# Side-chain swaps in a minibinder against a DUF4240 protein

The target is a bacterial DUF4240 domain-containing protein: MTTDAPTALLPTAADEARFWALIESAWAGLGPEPAAIRLALLHRTPETGEESLYALDPWLEPFLERLRAASAGLSAQDLTDLDRVLERKLFDIDRQDIHEFTDGSDDGFLYARGFIVAAGREFYQAVQARPELAIMDAECEAMCYLFSHLHRERFGAHPRTGSGISRETCSNRAGWPS

The starting design is a 73-residue minibinder: SEIEELDALLKELRAEYFTIKKELRQAIKEREDPAVIRALREALREVAAEIISTYADKDRAEEEEEEEEEEEQ

Co-folded model of the target and the binder:
């Protein structure tokens, strides 16, 4: 028993900026078409065709390849710091009101949150403010674990982020009021 | 024109991608045979590659039209 548990670590502003910069750099390397698609997702309306909701999907695998390549030289501590950011970003959108616009399963919602992160900071912030922008059936499981998996592949263990939070659905109690 | 043909092809490819994506989601939801799920994922990768290649072709065709218009002025 201990009442002196360490304070949970929060991402620093610098690590958050680096996190988003890595994501943007990976998209920028794929040319103008994914950029146009990401902008269109930000401005979509209820009239937006169902087919166009998946327009970014074909680009996710190339995006992940570039993100992994950009992360290849990062230290174990760098990957841990970035995974701490990722944990927090997934946790912060673990909310019932966002969930209503995505797949109803627990794993499906986690992977939908991965897509929201992968689509970049602007889309992420937009969904936080306007949950209806979340896209049913848009998923990116690999984004949810990207830095954790790189850390394990390169250093033989999962990172110890010290965050005290979980990326699992419903772990953010404040986001699930009933 | 070449751009019109490429746009028509993109429309067909995106519709195909959407159809396969729905099949994959249903197969995962119903916990179908892993071999079926793997085949659907592979089909998605193939269509995604065609979509990306077609956009590259369209970008090239648009650059060629811009160059021709500039030369004609």

The site is largely helical and acidic, with packing surfaces at target Y54, P58 and W59. The binder's first helix lies against target E50, Y54, D57 and P58 and reaches the loop residues D137 and E139. Its second helix meets target P58, W59 and E33.

All structures and binding effects here are computed, not measured. Each design is built from and compared with the best so far, called the parent.

## 1. What do F18Y and R25K do?

On the binder's first helix, F18 rests against target E50 and Y54, while R25 forms salt bridges with target D137 and E139.

Result: This design is expected to be a stronger binder and becomes the parent. Y18 keeps its packing, adds target E51 and hydrogen bonds to E50. K25 retains both salt bridges and gains one with target D103. Either swap could help by giving an acidic side chain a partner.

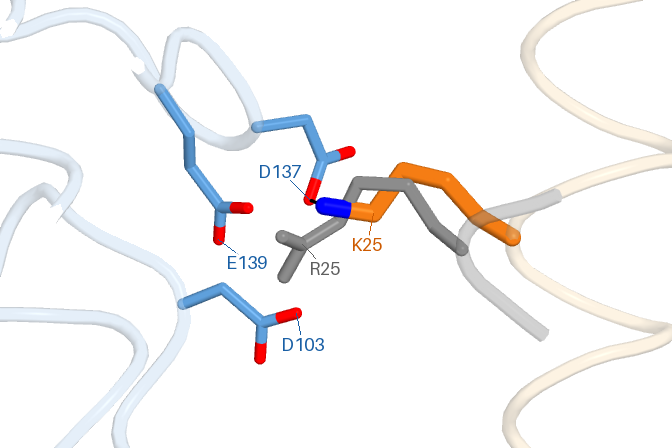
R25K, with the old side chain in gray, the new in orange, and target D103, D137 and E139 in blue. These views use one predicted model apiece and draw its polar contacts as dashes; only those that persist from model to model count as bonds in the text.

## 2. How do Y55V and R60E fare?

On the second helix, binder Y55 touches target E33 and W59. Binder R60 has no lasting target contact.

Result: A stronger binder is expected, and both swaps stay. The smaller V55 keeps the same partners, E60 has none, and binder R14 gains a salt bridge with target E33. Removing the tyrosine ring may make E33 more accessible, though neither swap is tested alone.

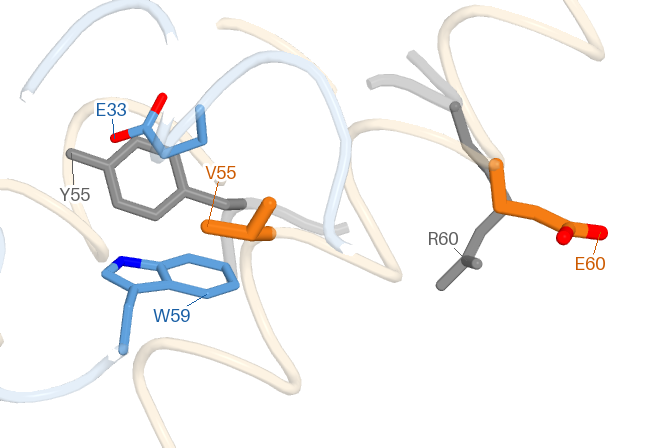
Y55V and R60E, shown with target E33 and W59.

## 3. What happens with K29R and I52V?

Binder K29, on the first helix, has no consistent partner. I52, on the second, lies against target W59 and P62.

Result: The pair is expected to make a stronger binder and is carried forward. V52 keeps only W59, and R29 finds no regular contact. Binder K21 now touches target Y54 and D137 and hydrogen bonds to the D137 backbone, suggesting that the binder settles a little differently.

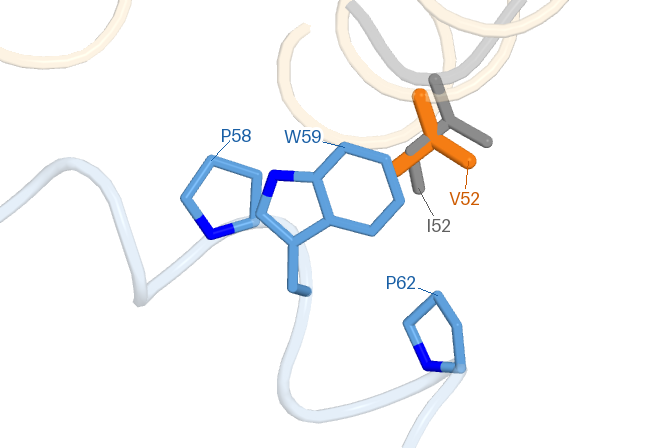
I52V beside target P58, W59 and P62.

## 4. What about A48R with V52S?

These binder positions are a turn apart on the second helix, with A48 against target P58 and V52 against target W59.

Result: This is expected to be a much weaker binder, so the parent stands. No reliable binding arrangement emerges. Arginine may crowd the proline, or serine may be too small and polar to cover the tryptophan.

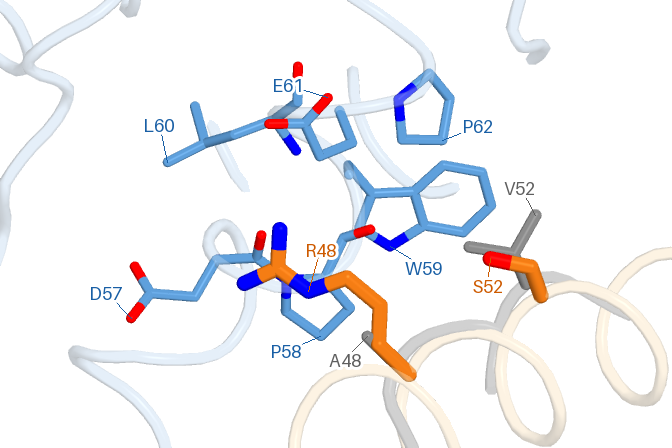
A48R and V52S laid onto the parent's pose, with target residues D57 through P62.

## 5. How does the site respond to Y17N and V55M?

Binder Y17, on the first helix, covers target D57 and P58. Binder V55 meets target E33 and W59.

Result: A much weaker binder is expected, and neither swap is kept. The binder cannot be placed with confidence. Losing the broad aromatic face at 17 is a plausible cause, but the longer, flexible methionine could also contribute.

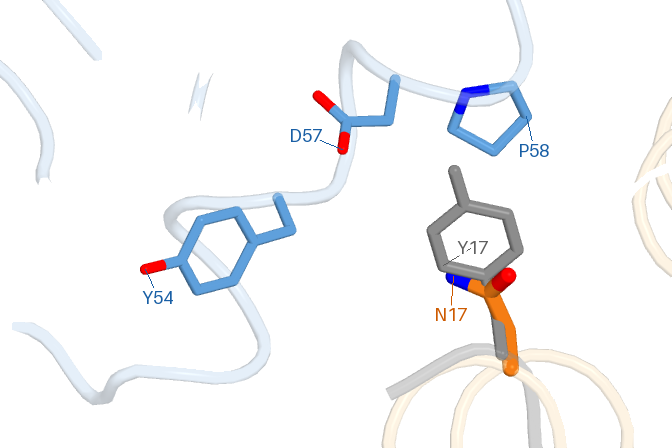
Y17N laid onto the parent's pose, near target Y54, D57 and P58.

## 6. What does A48W do?

The methyl group of binder A48, which touches target P58, gives way to a large indole.

Result: The design is expected to be a much weaker binder and is dropped. It docks differently, with W48 against target R44, T45, P46, F101 and E132 and hydrogen bonded to the E132 backbone. The move suggests that the rigid ring does not fit beside P58.

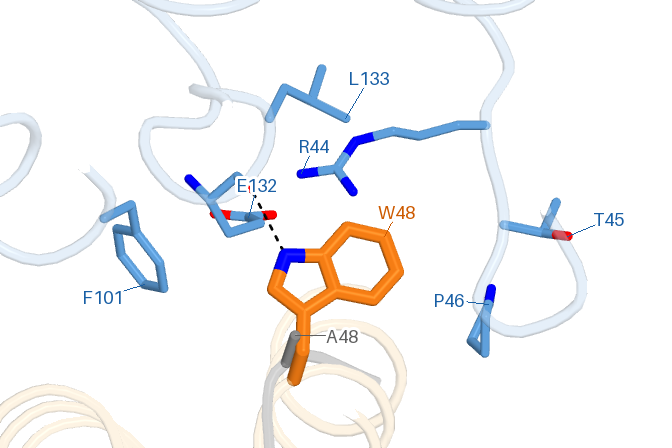
A48W with the old binder laid onto the new pose, near target R44, T45, P46, F101 and E132.

## 7. What comes of R14K and Y17W?

On the binder's first helix, R14 pairs with target E33, and Y17 lies over target D57 and P58. The swaps preserve positive charge and aromatic character, respectively.

Result: The parent stays, as this is expected to be a much weaker binder. Its placement is uncertain. The shorter lysine may reach E33 poorly, or tryptophan may be the wrong shape for the tyrosine's space.

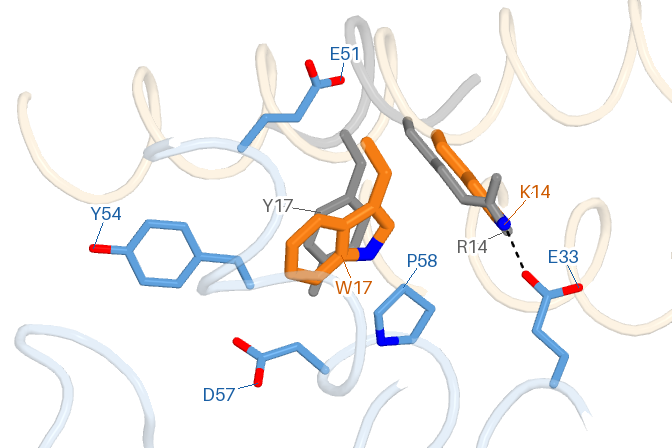
Y17W and R14K, with target E33, E51, Y54, D57 and P58.

## 8. How does K21R compare?

Binder K21, on the first helix, forms a salt bridge with target D57, touches Y54 and D137, and hydrogen bonds to the D137 backbone.

Result: Arginine is expected to give a weaker binder and is not kept. R21 preserves these contacts except the D137 packing, while binder K25 loses its packing and salt bridge with D137. The broader charged tip may sit less comfortably against this loop.

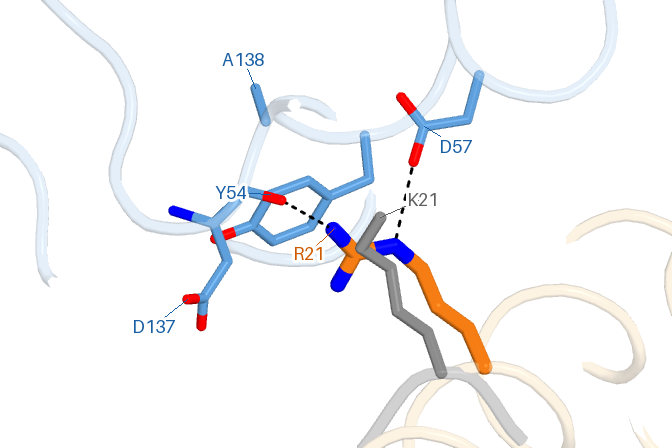
K21R among target Y54, D57, D137 and A138.

## 9. What is the effect of V52W?

Binder V52 presents a compact hydrophobic side chain to target W59. Tryptophan offers a much larger surface.

Result: A much weaker binder is expected, so valine stays. W52 touches target W59 and P62 and hydrogen bonds to the P58 backbone. On the other helix, however, binder A15 loses its backbone hydrogen bond to target E51, and binder K21 loses its Y54 packing and D137 hydrogen bond. The bulk may lever that helix out of position.

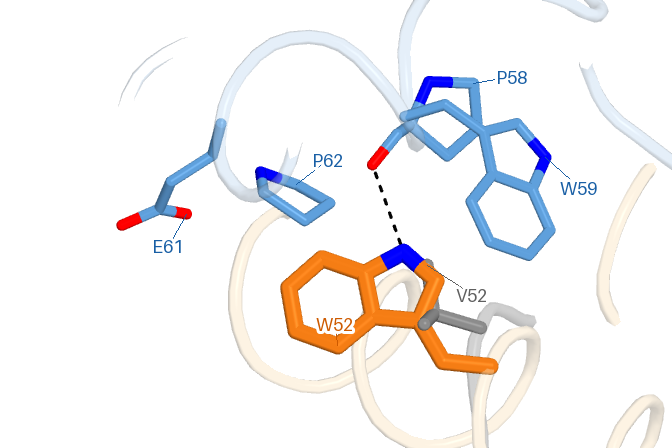
V52W with target P58, W59, E61 and P62.

## 10. What does Y17F change?

This swap removes only the hydroxyl from binder Y17, which rests on target D57 and P58.

Result: The design is expected to be a much weaker binder, and tyrosine is retained. F17 touches the same residues, so the contacts do not explain the drop. The hydroxyl presumably matters, perhaps as a polar partner for D57.

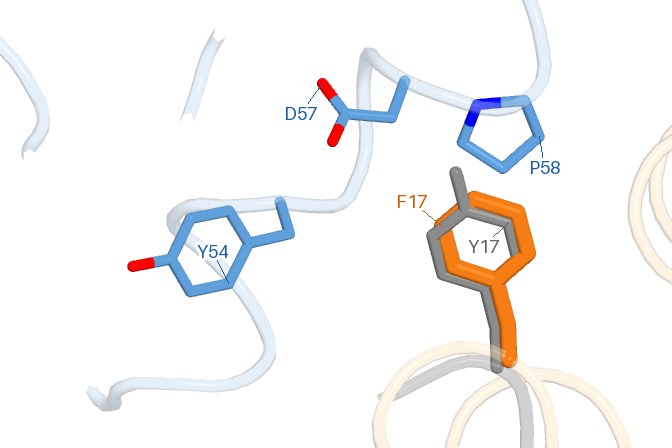
Y17F beside target Y54, D57 and P58.

## 11. How do R14N and K21Y fare together?

Both swaps remove a positive charge. Binder R14 pairs with target E33, while binder K21 pairs with target D57 and contacts Y54 and D137.

Result: Together they are expected to yield a weaker binder and are discarded. Both salt bridges disappear, and N14 has no lasting partner. Y21 lies against target Y54, D57 and D137, keeping the hydrogen bond to the D137 backbone. Binder I51 gains contact with target W59, while binder K25 loses its D137 salt bridge. Leaving E33 without its partner at 14 may be costly, but the effects cannot be separated.

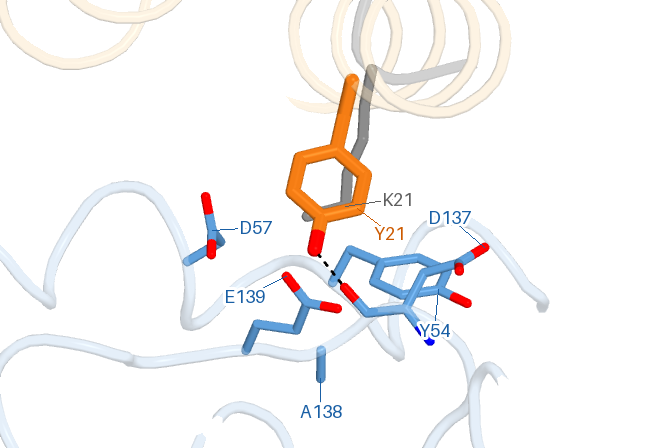
K21Y with target Y54, D57, D137, A138 and E139.

## 12. What happens with R14Y?

An uncharged aromatic replaces binder R14, the salt-bridge partner of target E33.

Result: This is expected to be a stronger binder and becomes the parent. Y14 hydrogen bonds to target E33 and W59 and nestles against I37 and A55. Binder I51 also picks up W59, although binder K21 loses its packing with Y54 and D137. Tyrosine probably suits this mixed patch because its hydroxyl serves the polar groups while its ring covers the nonpolar ones.

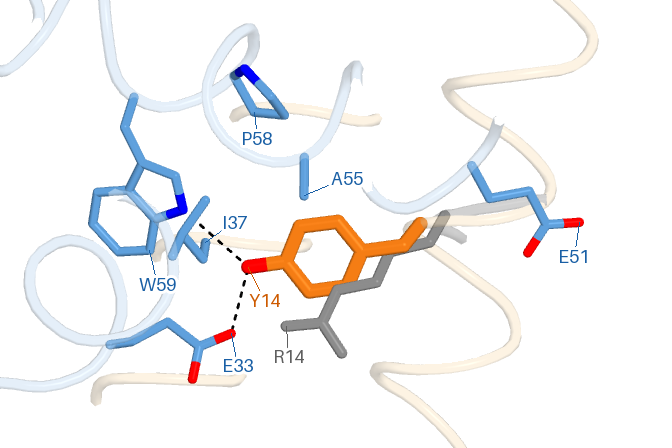
R14Y among target E33, I37, E51, A55, P58 and W59.

## 13. What about A48L?

Binder A48 sits against target P58. Leucine keeps the position hydrophobic while adding length and a branch.

Result: Leucine is expected to make a much weaker binder, leaving the parent in place. No dependable docking is found, perhaps because the branched side chain is hard to accommodate so near the proline.

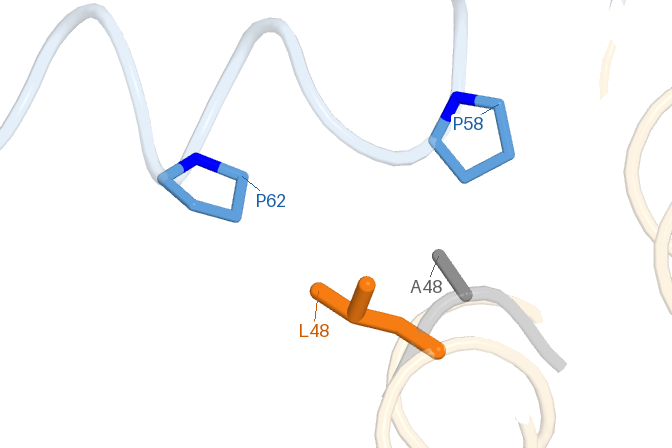
A48L near target P58 and P62.

## 14. What does E69S do?

Binder E69 lies in the acidic end of the second helix and makes no regular target contact.

Result: Predicted binding is about the same, and the swap is not adopted. S69 has no partner either, as fits a position away from the interface.

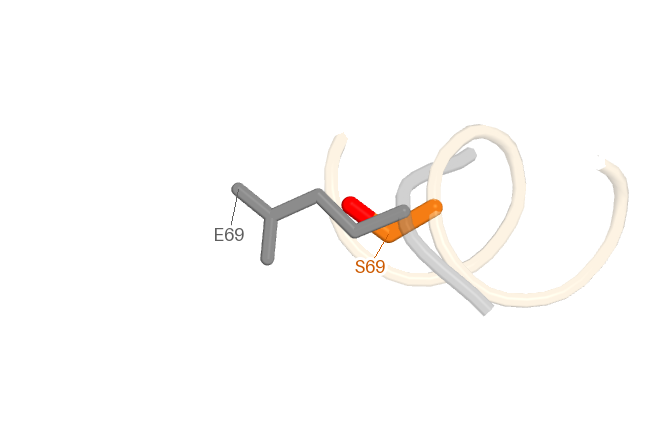
E69S, with no target residue close enough to draw.

## 15. How does A48L behave alongside R45K?

Binder R45 has no consistent target partner and sits a turn from A48, which touches target P58.

Result: Again a much weaker binder is expected, and both swaps are dropped. The binding arrangement is unresolved. Leucine is the likely cause, since it has the same effect alone.

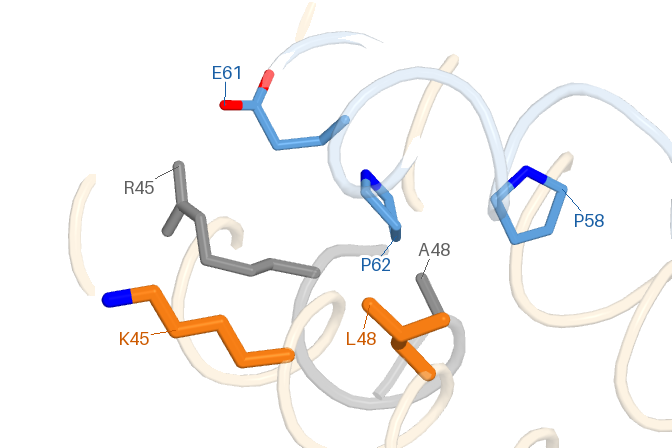
A48L and R45K, with target P58, E61 and P62.

## 16. What comes of K21F?

In the current parent, binder K21 holds a salt bridge with target D57. Phenylalanine replaces its charge with a nonpolar ring.

Result: The design is expected to be a stronger binder and takes over as parent. F21 lies against target Y54, D57 and D137. That broader packing apparently outweighs losing both the D57 salt bridge and the one between binder K25 and target D137.

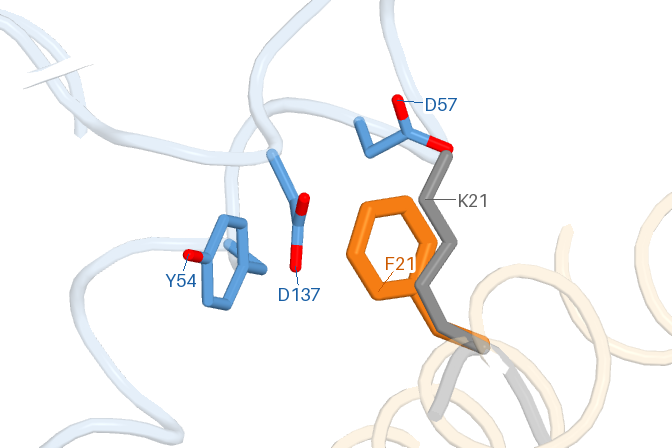
K21F with target Y54, D57 and D137.

## 17. What do A15V and A48Q do?

The backbone of binder A15, on the first helix, hydrogen bonds to target E51. Binder A48 touches target P58.

Result: This is expected to be a comparable binder, so the parent remains. V15 loses the E51 contact, Q48 rests on P58 and hydrogen bonds to its backbone, and binder D59 gains contact with target P32. Gains and losses may cancel. Size alone evidently does not govern position 48, where glutamine may fit because it is flexible and finds a polar partner.

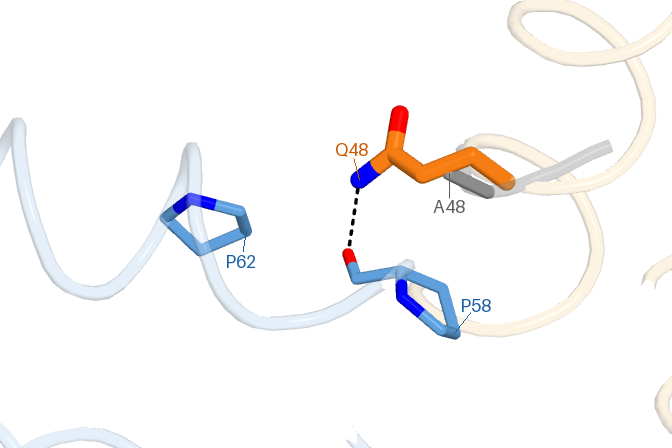
A48Q beside target P58 and P62.

## The resulting binder

Design 16 is the best overall and is expected to be a much stronger binder than the start, with a confidently modelled interface. It carries R14Y, F18Y, K21F, R25K, K29R, I52V, Y55V and R60E.

Its sequence is: SEIEELDALLKELYAEYYTIFKELKQAIREREDPAVIRALREALREVAAEIVSTVADKDEAEEEEEEEEEEEQ

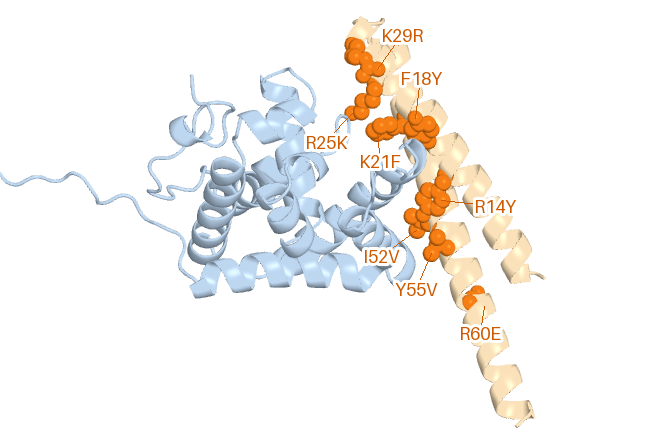
The final complex, with the target in pale blue, the binder in pale orange and the changed side chains as orange spheres.

## What this target wants

Although the site is acidic, the predictions favor an aromatic face on the binder's first helix. Tyrosine at 14 links target E33 and W59, and phenylalanine at 21 covers target Y54, D57 and D137. As single swaps, each outperforms a salt-bridging residue. Position 17 favors tyrosine, whose hydrogen bond to target D57 in the final model may explain why phenylalanine falls short.

Binder Y18 hydrogen bonds to target E50, and positive charges meet the acidic loop, where binder K25 ends up paired with target E139 and R29 with D137. These residues all arrive in double swaps, so their individual value is less certain.

On the second helix, the predictions favor compact nonpolar contacts, with binder A48, I51, V52 and V55 covering the patch around target P58 and W59. They argue against leucine or tryptophan at 48, although glutamine is tolerated there alongside A15V. They also disfavor tryptophan at 52, arginine at 21 and removing the hydroxyl at 17.